# Designing a minibinder against a DUF4258 domain protein

A single histidine stands out at the binding site of the DUF4258 domain-containing protein from Pseudomonadota, on a surface otherwise rich in arginine and lysine. Beside its helix lie strands bearing aromatic and other uncharged side chains. Every structure and binding effect described here is predicted by computation, and none has been measured in a laboratory.

The target sequence is: MDFSDAIFSEHAKSEAERRDIPEDVIRQCLSRPSLVRNVRSGRVVVQREIAFGDPPRHYLLRIFVDIDRSPPRVVTVYRTSKIAKYIGAP

The starting minibinder, of 88 residues, is: GEPIDEDDLEEAFAEIYIELSDAGGRKIAYKALQSLREELSERRLRGYSFREIRRLALRVAREHYPNPKRLIRFLRAIIRVFRRRARR

The predicted pose of the binder on its target:
Amino acid sequence: MDFSDAIFSEHAKSEAERRDIPEDVIRQCLSRPSLVRNVRSGRVVVQREIAFGDPPRHYLLRIFVDIDRSPPRVVTVYRTSKIAKYIGAP
Amino acid sequence: GEPIDEDDLEEAFAEIYIELSDAGGRKIAYKALQSLREELSERRLRGYSFREIRRLALRVAREHYPNPKRLIRFLRAIIRVFRRRARR
């Protein structure tokens, strides 16, 4: 799946900036996600593991996208070190 | 118990925003959450206690939510998400 045409809400832009998540990293995840899950009707979470920091540590980037509109809209984004919480079980 | 760590805090704020935005009033929800975040960020020397988060959340809710129903919804979301993360 490819979500590269999604637009960022003002909230998503602010949260990405505050969390120091580069927009190009978010767009890479949107174009080449590792995992996409339904959150509710019309909303998915787009996910990809990333390395960040020094020394590098593994994180899961989680991007919430409303797909019930055209173009899709990024609602918010964050990264988490708690990867197994979200990608282990079916 | 142990204080809430930085990763849990950031996950919690995202979850609360998503929940409150689905109920409507996303601009007020965003402003309230940013106000709470600013208050907490000045106190994170040793992590974040659930009691402190709850106390500050009540003050922030009163500042941003004139409607008691929406005020209570904000408080319930805060308590639900942060209690789960306050390991004891």

The binder meets the target mainly through helix 1, with further contacts from helix 2. All mutations are in the binder, and each mutant is built on and compared with the template, the best design up to that point.

## The target's arginines

E10D, in helix 1, comes out about level with the template in the prediction and is not kept. The binder's E10 forms salt bridges with the target's R18 and R19, plus a backbone hydrogen bond with R19. The shorter aspartate retains only the R19 bridge from these, but rests against R19 and Y78 of the target, which may compensate.

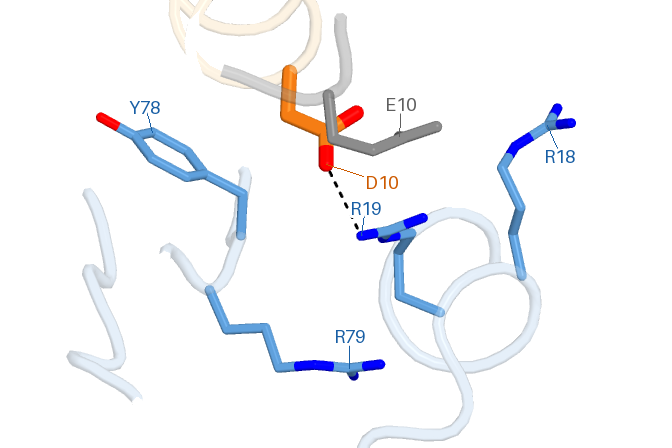
E10D is shown with the target's R18, R19 and Y78, with the old side chain gray, the new one orange and target residues blue. Dashes in these pictures mark polar contacts in a single prediction; some don't hold up in repeat predictions, and the text doesn't count them.

D22S, further along helix 1, is disfavored by the calculation. The binder's aspartate pairs with the target's R40 and R43, whereas serine only grazes them. Losing the negative charge beside these arginines is the likely cost.

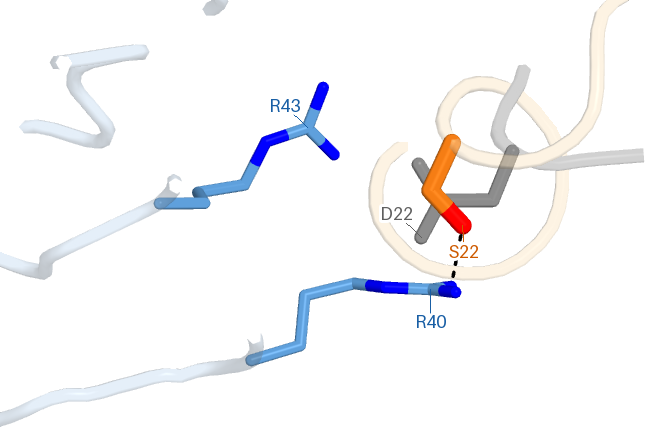
D22S is shown beside the target's R40 and R43.

R37D, in helix 2, comes out behind in the prediction. The binder's R37 bridges to the target's E15 and leans on R18, despite sharing the charge of R18 and nearby R19. Aspartate turns that repulsion into a salt bridge with R18, but gives up E15, and the binder's E10 loses its own bridge to R18. The original pairings seem to be worth more than the new one.

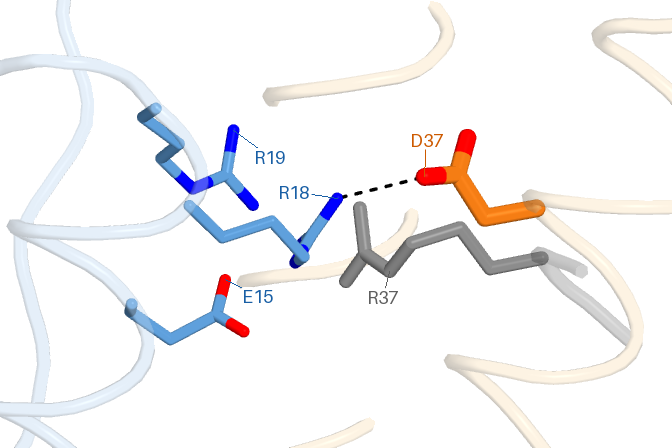
R37D is shown with the target's E15, R18 and R19.

The calculation disfavors the mutant combining Y17F in helix 1 with R26A and R37Y in helix 2. Phenylalanine keeps the contact with the target's H11, and alanine removes a positive charge from beside the target's R73. Tyrosine at 37, however, merely brushes R18 and has no bridge to E15. That loss would fit the R37D result, although the mutations are not separated here.

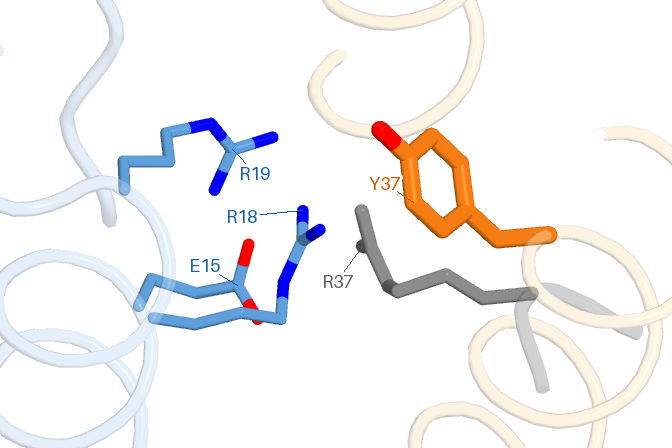
R37Y is shown with the target's E15, R18 and R19.

E10S, in helix 1, falls behind the template in the prediction. Serine hydrogen-bonds to the target's R19 but cannot replace the glutamate's salt bridges to R18 and R19. Since aspartate is tolerated, charge appears to matter more than length at this position.

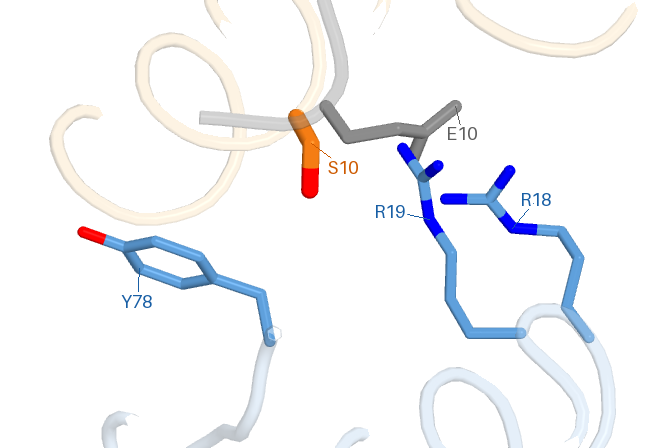
E10S is shown near the target's R18, R19 and Y78.

## Helix 1 and the loop leading into it

D5E in the leading loop, together with D8E and I18E in helix 1, is strongly disfavored by the calculation. In the template, D5 and D8 pair with the target's K82, and I18 lies against F64 and T76. The mutant cannot be placed reliably on the target, so its contacts are unknown. Putting a charge against the phenylalanine ring is a plausible liability, but lengthening the aspartates may also contribute.

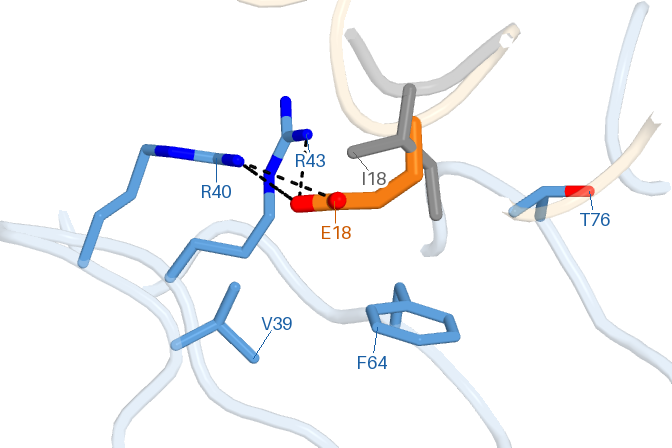
I18E is shown among the target's R40, R43, F64 and T76.

The combination of D5A, D8Y and D22N, in the same loop and helix, comes out far behind in the prediction. Again, no dependable binding arrangement emerges. The mutations remove the acids that pair with the target's K82, R40 and R43, which suggests a loss of anchoring at both ends of helix 1, without showing which end matters more.

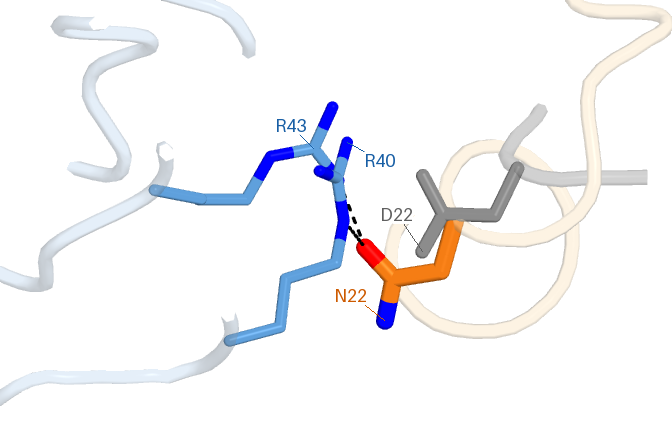
D22N is shown beside the target's R40 and R43.

## Around the target's H11 and Y78

Y30S, in helix 2, comes out ahead in the prediction and becomes the template. The binder's tyrosine rests against the target's H11, and serine keeps that contact while adding a hydrogen bond. A small hydroxyl-bearing side chain probably suits the histidine better than a bulky ring. Helix 1 also adjusts: D7 gains contact with the target's T80 and K82, and E10 with R19, while E11 no longer presses against T80.

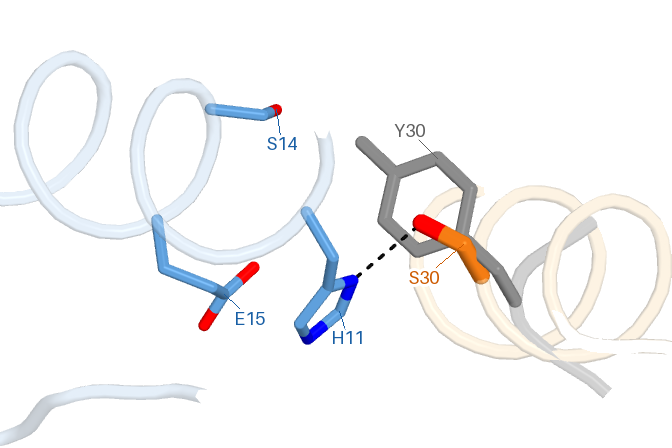
Y30S is shown with the target's H11, S14 and E15.

E11P, in helix 1 of this new template, is disfavored by the calculation. The binder's glutamate lies against the target's Y78 and Y86, hydrogen-bonds to T80 and Y86, and bridges to K85. Proline keeps only the Y78 contact. The lost polar interactions probably explain the result, perhaps along with the strain proline places on a helix.

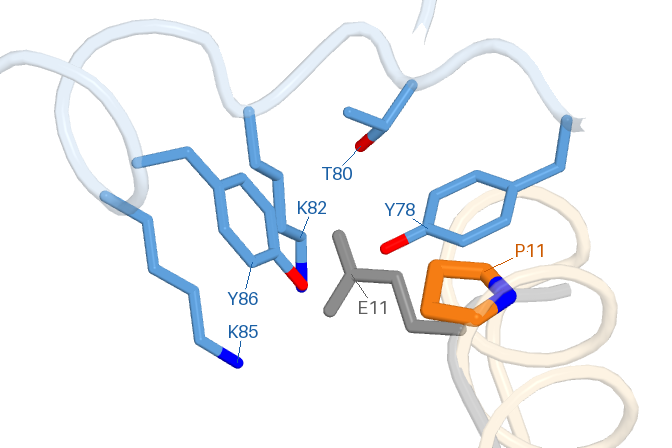
E11P is shown with the target's Y78, T80, K85 and Y86.

## The length of helix 1 and its helix 2 neighbors

D22K, in helix 1, lands far behind the template in the prediction. Lysine touches the target's R40, but brings a like charge where aspartate formed salt bridges to R40 and R43. With serine plainly worse and lysine much worse, the position appears to respond to charge: removing the acid is costly, and reversing it more so.

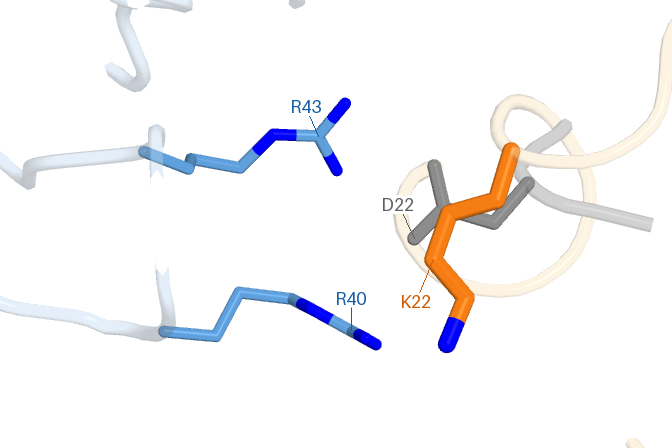
D22K is shown beside the target's R40 and R43.

The calculation strongly disfavors A14E, in the middle of helix 1. The binder's alanine sits against the target's Y78. Glutamate keeps that contact and adds hydrogen bonds to H11 and T76 and a salt bridge to R19, but it also presses against the target's negatively charged E15. Repulsion and crowding probably outweigh the new bonds, so additional contacts need not mean a better design.

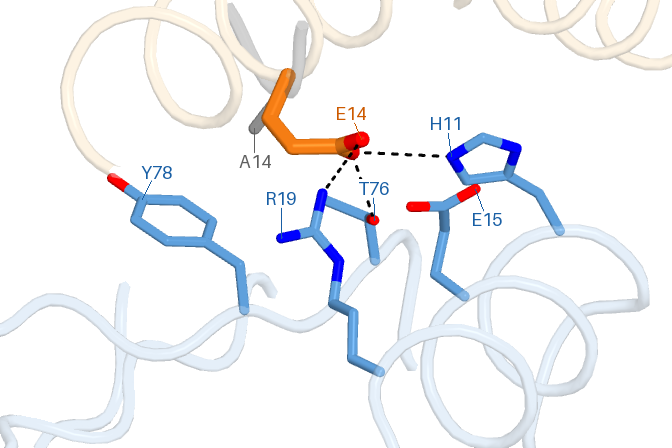
A14E is shown among the target's H11, E15, R19, T76 and Y78.

E11Y and Y17H in helix 1, combined with R37W in helix 2, come out far behind in the prediction. The mutant's position on the target is too uncertain for its contacts to be read. It replaces the binder's charged partners for K85 and E15 with large rings, and puts a smaller, more polar ring where Y17 meets the target's H11 and V75. Any of these could contribute.

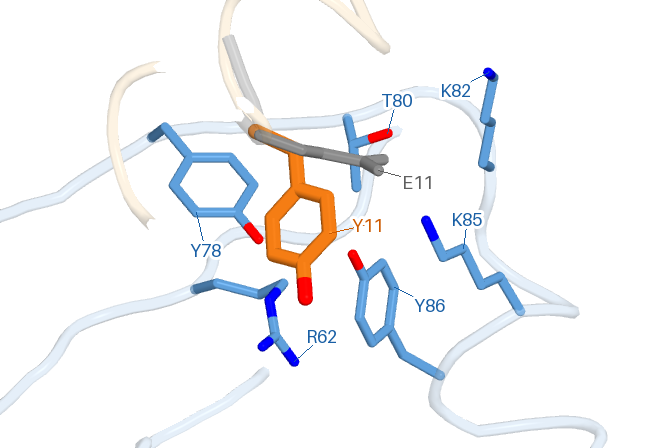
E11Y, laid onto the earlier design's pose, is shown with the target's Y78, T80, K85 and Y86.

I18L, in helix 1, is favored by the calculation and joins Y30S in the template. Isoleucine contacts the target's F64 and T76, while leucine reaches R43 and V75 as well. The two side chains are equal in size, but leucine branches further from the backbone, which seems to fit it better to this patch on the target's strands.

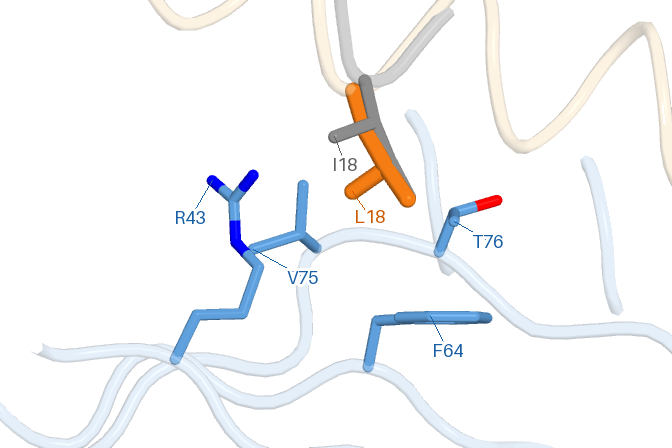
I18L is shown against the target's R43, F64, V75 and T76.

The mutant carrying D7M and D22E in helix 1 and R37L in helix 2 comes out far behind in the prediction. Methionine stays against the target's T80 and K82 but loses the aspartate's hydrogen bonds to S81, including the one to its backbone. Glutamate at 22 preserves the bridges to R40 and R43, while leucine at 37 touches R18 without pairing with E15. The contacts point toward positions 7 and 37, though they cannot apportion the loss.

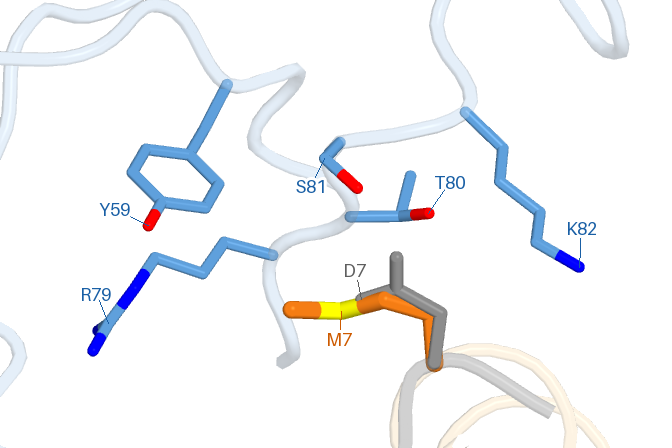
D7M is shown with the target's T80, S81 and K82.

E10D and Y17N in helix 1, with R37M in helix 2, are strongly disfavored by the calculation. No trustworthy placement on the target is found. In this template, E10 bridges to the target's R19, Y17 lies against H11 and V75, and R37 pairs with E15. Because E10D alone makes little difference in the starting design, losing the ring at 17 or the charge at 37 is the likelier cause.

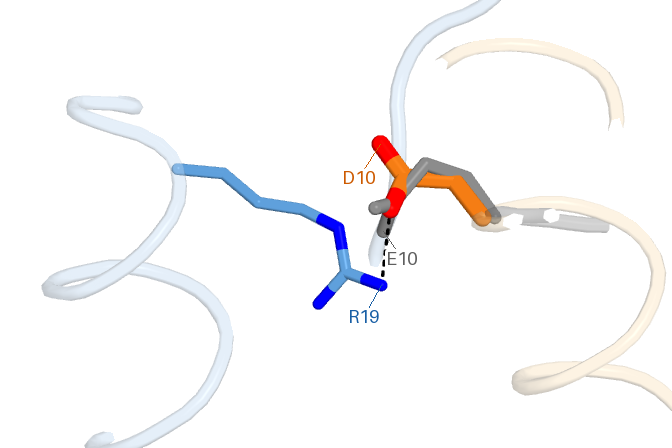
E10D is shown beside the target's R19.

## The periphery of the interface

L45K in a loop, together with K69R and R85I in helix 4, comes out ahead in the prediction, and all three are kept. Positions 45 and 69 make no lasting contact with the target before or after mutation. The binder's R85 lies near the target's K85, and isoleucine removes this like-charge pairing without forming a contact of its own. In helix 1, E10 gains contact with the target's Y78, while E11 loses its hydrogen bond to T80 and its packing against Y86. Reduced repulsion may help, but the contacts explain the gain only weakly, and no single mutation can be credited.

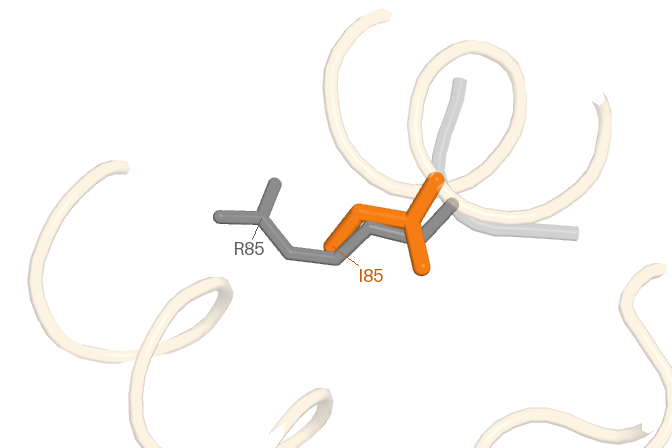
R85I is shown with no target residue close enough to be drawn.

## The design as a whole

The best design carries I18L, Y30S, L45K, K69R and R85I. It comes out far ahead of the starting design in the prediction, and its interface is modelled with confidence.

Its sequence is: GEPIDEDDLEEAFAEIYLELSDAGGRKIASKALQSLREELSERRKRGYSFREIRRLALRVAREHYPNPRRLIRFLRAIIRVFRRIARR

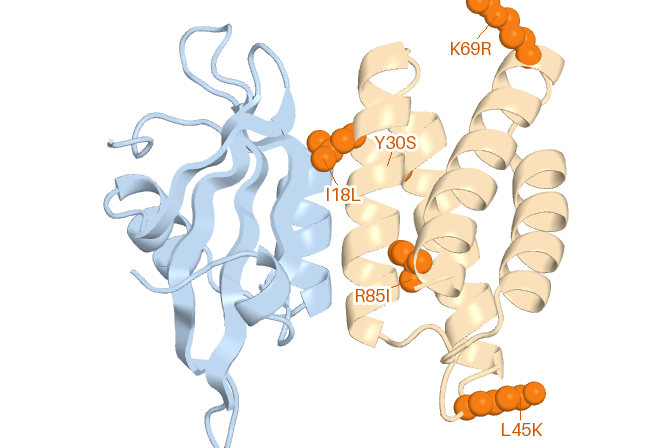
The final complex is shown with the target pale blue, the binder pale orange and the side chains that differ from the start as orange spheres.

## What the target asks of a binder

The predictions favor a helix whose acidic side chains meet the target's basic ones. Binder position 22 needs an acid for R40 and R43, position 10 glutamate or aspartate for R19, and position 11 suits glutamate, which reaches K85 and Y86. Aspartates at 5 and 8 pair with K82 and another at 7 hydrogen-bonds to S81, although these are only ever changed in combination.

Between the charged anchors, the calculation favors a small residue such as alanine at 14 against Y78, and leucine at 18 against R43, F64, V75 and T76. Tyrosine at 17 covers H11 and V75, but is not tested alone. From helix 2, serine at 30 is preferred to tyrosine beside H11, and arginine at 37 supplies the partner for E15.

The changes to avoid, by these predictions, are neutralizing position 10 or 22, placing a positive charge at 22, and putting proline at 11. Although the site is largely basic, the calculation does not favor acid everywhere: it is disfavored at 14 and 37, both within reach of the target's E15.